Mutations in a minibinder against bifunctional riboflavin kinase/FMN adenylyltransferase

The target was a bacterial bifunctional riboflavin kinase/FMN adenylyltransferase.

Target sequence: MAIGAFDGMHRGHQALFQKLSLNGAVAVIDKGYAVLTPGYERCIHTSYPCYFFPLQKIRHLDAKGFLDLLQKRFPSLQRVVVGYDFAFGKDRKYGIDDLEKLFHGEVIVVEEVQIDGIAVHSRTIKELLRHGDIRMANRMLGRTYSIAGSVQKGLGLGKKKLVATLNLKIKDFLLPKEGVYATWSGLGGEIFPSVTFIGKRESVDGSFSIETHIIDKKIDYPVEAVRIYFVQFLRENRKFDSFTSLKRQIESDIRMAKEIVCV

Starting binder sequence: MSKRFRELIKKLVNGDELSEEELAELVREFRKEFDVRIAYVDADEMDKYPVEGVNLAESDEEAAEILKEALKKR

This is the structural model for those sequences.
């Protein structure tokens, strides 16, 4: 069993899962603050069954109490896999040494995973995303960072709309740096090349929005759920003096995005 | 499909008792072969944070039922 918070299910976490047997499992200590993979999003990124242990229900346990809980649920538990920085219990005062003393089976400690000499951590990935370094964040995740949400009935630009967009409500996910991105959009079991805008609509009404435009396709069916995959940061948001300059920039964004996501 | 996986499917379909290890293996193989995703959660957490395509189970019995239903659709 691999044990951790697993916010992001990143390459460091996947290294733990590689130590699991065929009948292994993932025990998620859920702090309720996960933003790279909120809640049950973690289950998308592993083939192993996920068991969720809300921190608030286990935080009072000492090392023995927590292991007793696991062994009661999993009587055949013979292997525990943890990261090099593993700590648990009140104030994180229990570590690998406590686990090795108390657990009757095998304890595997997985070493730090690094990319370009930088440790792969959820904190580092969050900072990369907040700075718009999507490519490095994706390398550390071992996948394209994605967020899921619902399509809102927006107060669009009406018939004067420059391009058709889906207005998105995103809950619990970390939003990357405000700006314009080359993306893929997952709709109805299909994936489409897209351009995604995050930020204030300064050239319209100044409201915060998350909007995606499906490139070279009209979506003519109702869409309630969307998954956005962030491939590359294109530019920061800009204020435009005219609809002509705004339209020109959007057309340029679409051309750039096509070169990145339409290969 | 392995011989081992087919044997576990027979146990599932016939309602034979599955060990926790056998069911964990079966859940993993269903994920690999049929993209069936299971999260084990407490009953009071079942509907708080739904994720499309993730099935929630509070017990091994519910997980087994989810897998049986997935087979019927195939």
């Amino acid at each position: 069993m691999a044990i951790g918070a697993f916010d992001g299910m990143h390459r460091g976490h996947q290294a733990l899962f590689q130590k699991l047997s065929l009948n292994g499992a993932v025990a998620v200590i859920d702090k309720g603050y996960a933003v790279l993979t909120p809640g049950y999003e973690r289950c998308i990124h592993t083939s192993y069954p996920c068991y969720f242990f809300p921190l608030q229900k286990i935080r009072h346990l000492d090392a023995k109490g927590f292991l007793d809980l696991l062994q009661k649920r999993f009587p055949s538990l013979q292997r525990v896999v943890v990261g090099y920085d593993f700590a648990f219990g009140k104030d994180r005062k229990y570590g690998i040494d406590d686990l090795e003393k108390l657990f009757h089976g095998e304890v595997i400690v997985v070493e730090e995973v690094q990319i370009d000499g930088i440790a792969v951590h959820s904190r580092t990935i969050k900072e990369l995303l907040r700075h718009g370094d999507i490519r490095m964040a994706n390398r550390m995740l071992g996948r394209t960072y994605s967020i899921a949400g619902s399509v809102q009935k927006g107060l669009g630009l009406g018939k004067k709309k420059l391009v058709a967009t889906l207005n998105l409500k995103i809950k619990d996910f970390l939003l990357p740096k405000e700006g314009v991105y080359a993306t893929w959009s997952g709709l109805g079991g299909e994936i489409f090349p897209s351009v995604t805008f995050i930020g204030k609509r300064e050239s319209v009404d100044g409201s915060f929005s998350i909007e995606t435009h499906i490139i070279d396709k009209k979506i003519d069916y109702p869409v309630e759920a969307v998954r956005i995959y962030f491939v590359q940061f294109l530019r920061e948001n800009r204020k435009f003096d005219s609809f002509t300059s705004l339209k020109r920039q959007i057309e340029s964004d679409i051309r750039m995005a096509k070169e990145i996501v339409c290969v | 499909m392995s011989k081992r996986f087919r044997e576990l499917i027979k146990k599932l379909v016939n309602g034979d008792e599955l060990s926790e290890e056998e069911l964990a293996e079966l859940v993993r193989e269903f994920r690999k072969e049929f993209d069936v995703r299971i999260a084990y959660v407490d009953a009071d957490e079942m509907d708080k944070y739904p994720v499309e395509g993730v099935n929630l189970a509070e017990s091994d019995e519910e997980a087994a039922e989810i897998l049986k239903e997935a087979l019927k659709k195939r």

All structures and outcomes here came from computational predictions of the interface, and no affinity was measured.

1. The outcome of two binder mutations, A to R at position 39 and Y to L at position 49, was a large loss in predicted engagement. In the parent sequence, A39 on the first strand lay against target F52, and Y49 in a loop touched target Y40. The candidate could not be placed reliably on the target. A long, charged arginine may have crowded the site, but its effect could not be separated from the loss of the tyrosine ring.

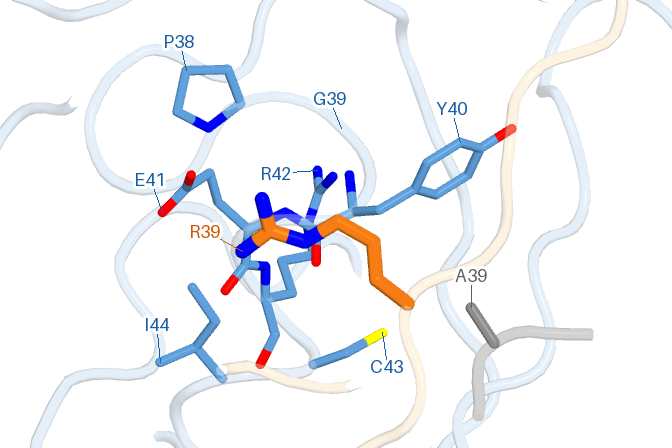
A to R at position 39, overlaid on the parent's pose near target Y40, C43 and I44, with the old side chain gray, the new one orange and target residues blue. Only one of the repeated predictions is pictured each time, with dashes for its possible hydrogen bonds; the text goes by what most predictions agree on, which may be fewer bonds.

2. For the candidate with R to E at position 28, predicted affinity fell far below that of the parent sequence. R28, on the second helix, had rested against target L22, S47 and Y48 and hydrogen-bonded to Y48. With glutamate, no dependable binding mode emerged. A shorter side chain ending in a negative charge probably suited this partly nonpolar patch poorly.

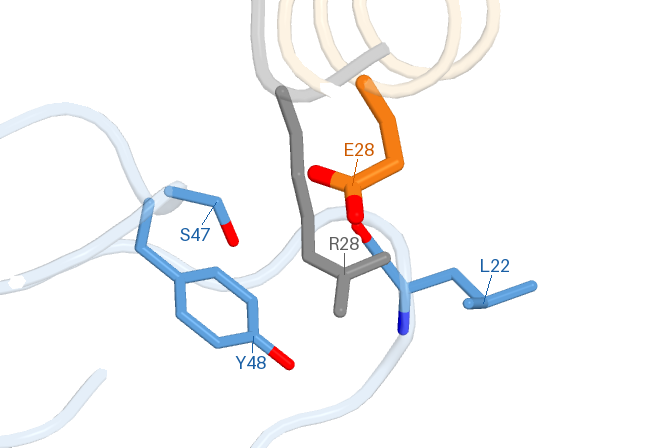
R to E at position 28, with target L22, S47 and Y48.

3. When the binder took on V to Y at position 54, its engagement was predicted to be severely impaired. V54, on the second strand, had touched target C43, whereas the candidate's placement was uncertain. A space that suited valine may have been too tight for a phenol ring.

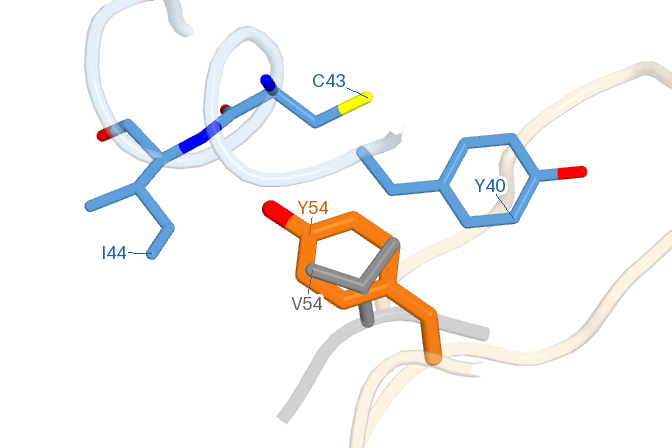
V to Y at position 54, with target Y40, C43 and I44.

4. The result of E to F at position 20 with E to Q at position 21 was a loss in modelled engagement. Binder E20 had contacted target F74 and hydrogen-bonded to the backbone and side chain of target S76, while F20 found no lasting partner. Binder Q21 still touched target N23, but its hydrogen bond went to S76 rather than N23. Phenylalanine's inability to replace those bonds was a plausible cause, although neither mutation was tested alone.

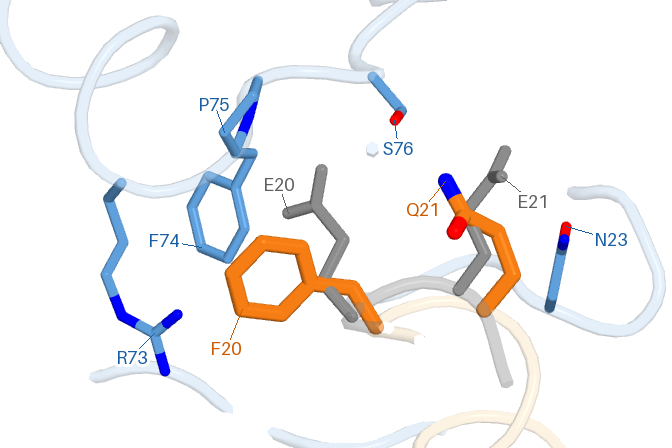
E to F at position 20 and E to Q at position 21, with target N23, F74 and S76.

5. For the candidate with E to L at position 20 and I to K at position 38, computed affinity dropped sharply. No reliable complex was obtained. Leucine could not supply the hydrogen bonds of binder E20 to target S76, and lysine put a charge where binder I38 had grazed target P49 and C50. Either could have contributed, and the starting design remained the parent sequence.

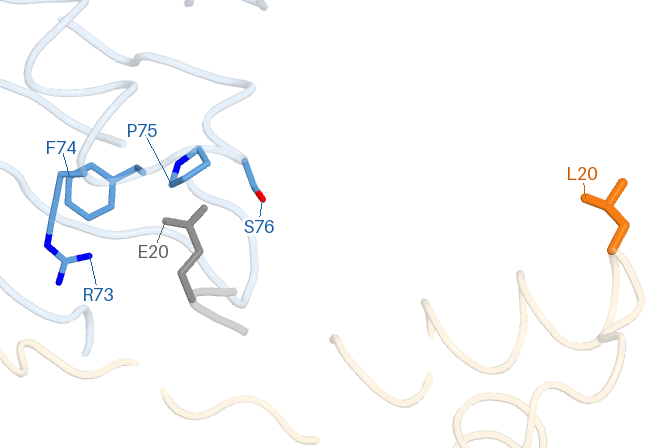
E to L at position 20, overlaid on the parent's pose near target F74, P75 and S76.

6. With E to K at position 65, the binder's engagement was predicted to be enhanced. Neither residue, on the third helix, made a persistent contact with the target. Elsewhere, binder Y49 gained a hydrogen bond to the backbone of target G32, but the contacts did not explain how the charge reversal helped. This candidate became the parent sequence.

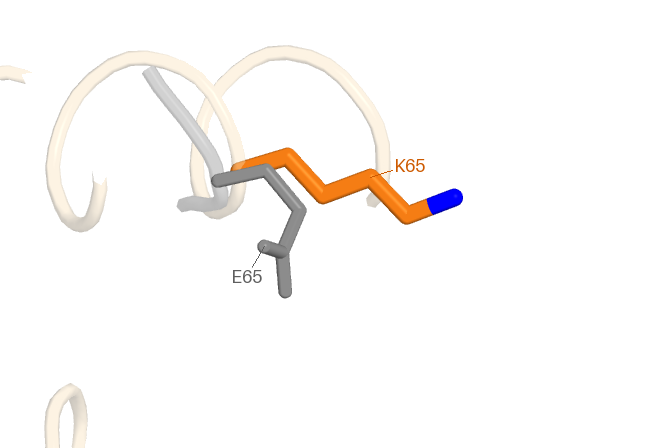
E to K at position 65, with no target residue near enough to be drawn.

7. The outcome of D to P at position 60 was a large loss in predicted engagement. The salt bridge from binder D60 to target R73 disappeared. Binder E20 and Y49 also lost their hydrogen bonds to the backbones of target S76 and G32, and binder E21 no longer touched S76, although binder R28 gained a bond to the backbone of target L22. Such scattered changes suggested that proline, with its constrained backbone, had disturbed the third helix and shifted the binder's seating.

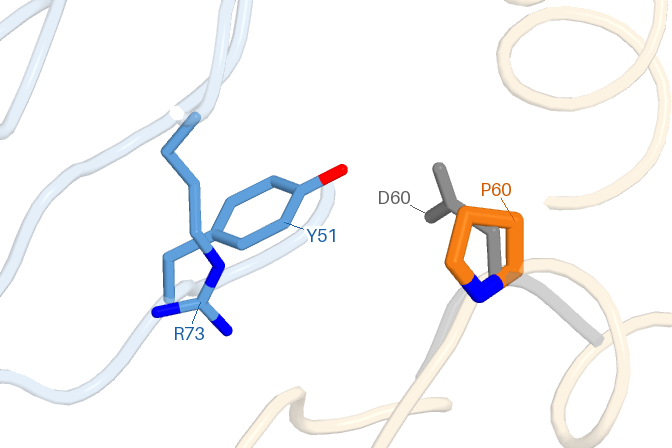
D to P at position 60, with target Y51 and R73.

8. For the candidate with Y to F at binder position 40, predicted affinity rose relative to the parent sequence. F40 kept the backbone hydrogen bonds that paired the first strand with target C50 and F52, and still lay against target Y51, though contact with target P49 was not seen in this comparison. Binder A39 gained contact with target Y40, and binder R28 bonded to the backbone of target L22. The hydroxyl appeared dispensable, and a less polar ring may have settled better here. The mutation was carried forward.

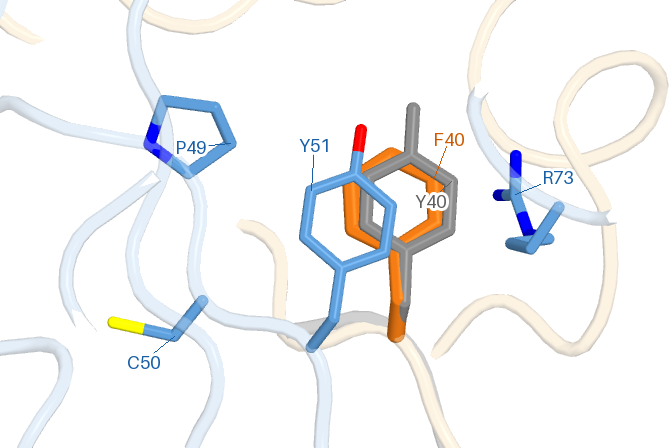
Y to F at binder position 40, with target P49, C50, Y51 and R73.

9. When the binder took on R to A at position 31 and E to T at position 62, its predicted engagement improved. R31 had hydrogen-bonded to the backbone of target I44 and touched S47; A31 kept only the S47 contact. Binder R37 now bonded to the backbones of target C43 and T46, perhaps using space that R31 had vacated. Hydrogen bonds were lost from binder R28 to target L22 and S47, and from binder Y49 to target G32. Position 62 had no consistent target contact before or after, but neither mutation could be credited alone. Both entered the parent sequence.

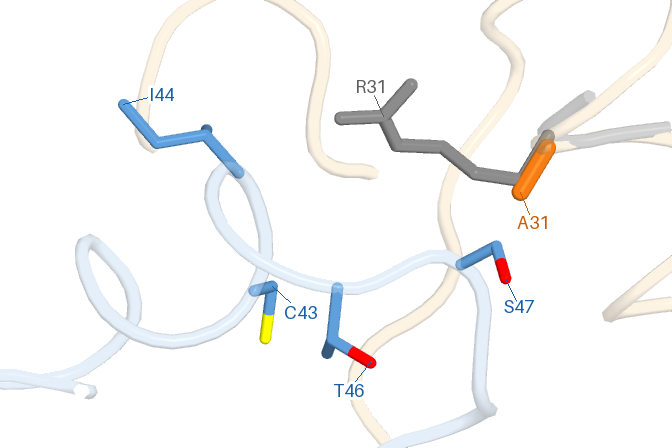
R to A at position 31, with target C43, I44, T46 and S47.

10. The outcome of K to Q at position 32 with D to Q at position 44 was essentially no change in modelled engagement. Binder Q32 touched target S47 as lysine had, while the salt bridge from binder D44 to target K57 dwindled to a glancing contact. Binder D42 and E45 also paired with K57 in the parent sequence and may have compensated. Neither mutation was kept.

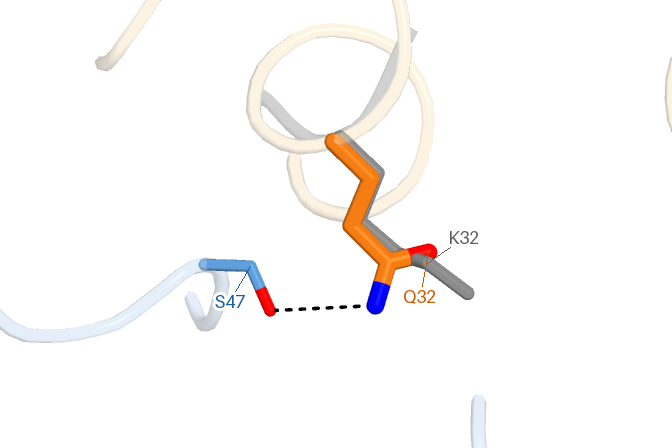
K to Q at position 32, with target S47.

11. For the candidate with D to A at position 60, computed affinity stayed about level. Alanine gave up the salt bridge to target R73 and formed nothing in its place. The bridge therefore seemed dispensable, which pointed to backbone effects as the likelier problem with proline. The parent sequence was retained.

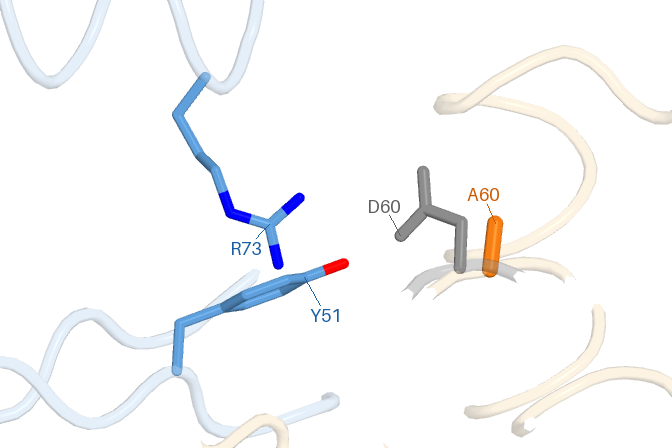
D to A at position 60, with target Y51 and R73.

12. With D to W at position 60, the binder's engagement was predicted to be impaired. Tryptophan traded the bridge to target R73 for contact with target Y51. Meanwhile, binder E20 lost its hydrogen bonds to target S76, and binder E21 its bond to target N23. Accommodating the bulky ring may have nudged the second helix away from those partners. The mutation was dropped.

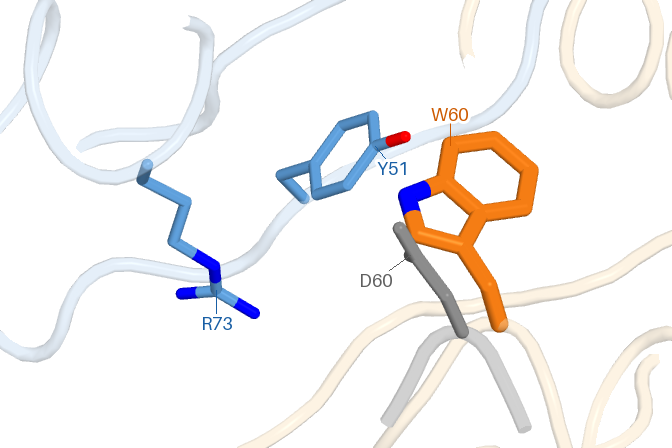
D to W at position 60, with target Y51 and R73.

13. The result of R to I at position 28 was no appreciable change in predicted engagement. Isoleucine kept contact with target S47 and Y48 and exchanged L22 for N23 and P49, while binder I38 gained a backbone hydrogen bond with target C50. Taken with the glutamate result, this suggested that nonpolar contact mattered more here than positive charge. The parent sequence kept R28.

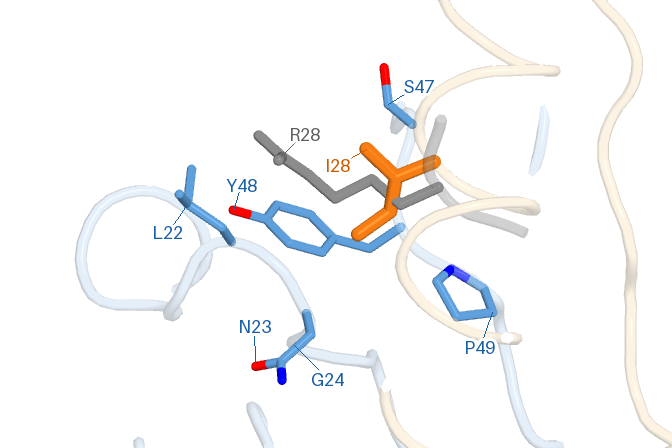
R to I at position 28, with target L22, N23, S47, Y48 and P49.

14. For the candidate with D to Y at position 47, expected affinity remained about the same. This binder loop position had no stable target contact with either residue, so the added ring apparently had nothing to engage. It was not carried forward.

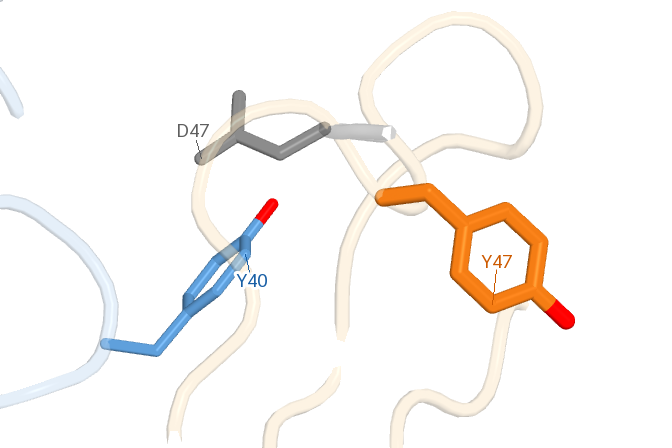
D to Y at position 47, with target Y40.

15. When the binder took on E to A at position 45, its engagement was predicted to be preserved. E45 had made a backbone hydrogen bond to target Y40, touched P54 and formed a salt bridge with K57, whereas alanine only brushed target Y40. Binder E20 also lost its bond to the side chain of target S76. The contacts did not explain why these losses cost so little, and the parent sequence was unchanged.

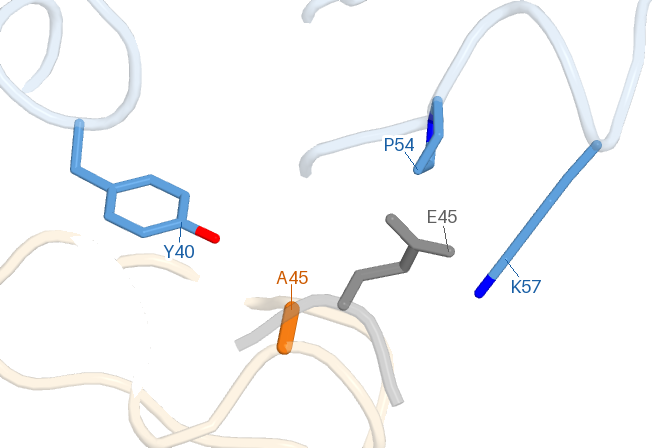
E to A at position 45, with target Y40, P54 and K57.

The best design was candidate 9, which carried R to A at position 31, Y to F at position 40, E to T at position 62 and E to K at position 65. Its interface was modelled with confidence, and its predicted engagement was far better than that of the starting design.

Final binder sequence: MSKRFRELIKKLVNGDELSEEELAELVREFAKEFDVRIAFVDADEMDKYPVEGVNLAESDETAAKILKEALKKR

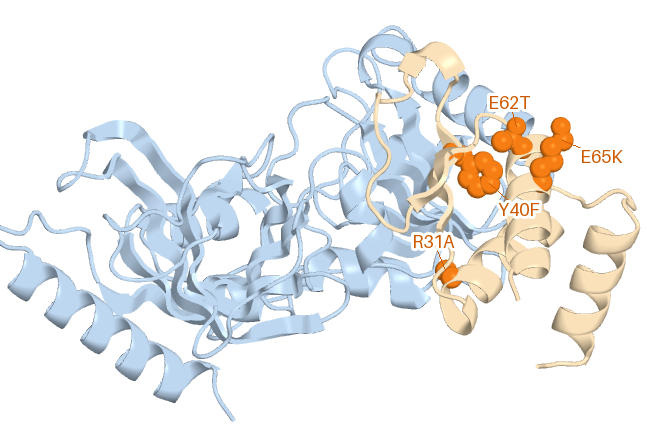
The whole final complex, with the target pale blue, the binder pale orange and the side chains that differ from the start shown as orange spheres.

The predictions favored a binder whose first strand paired with target C50 and F52, with phenylalanine at position 40 against target P49 and Y51. Compact nonpolar side chains suited the neighboring surface: binder V54 against target C43 and, less certainly, binder A39 against target F52. On the second helix, the predictions favored E20 and E21 hydrogen-bonding to target S76 and N23, and arginine or isoleucine at position 28 beside target Y48. Alanine at 31, tested only with threonine at 62, appeared to let binder R37 reach the target backbone, and lysine at 65 helped without a direct contact.

Individual salt bridges from binder positions 44, 45 and 60 appeared expendable. The changes to avoid were glutamate at 28, a large ring at 54, and proline or tryptophan at 60. Hydrophobic replacements at 20 also looked unfavorable, although they were only tested alongside other mutations.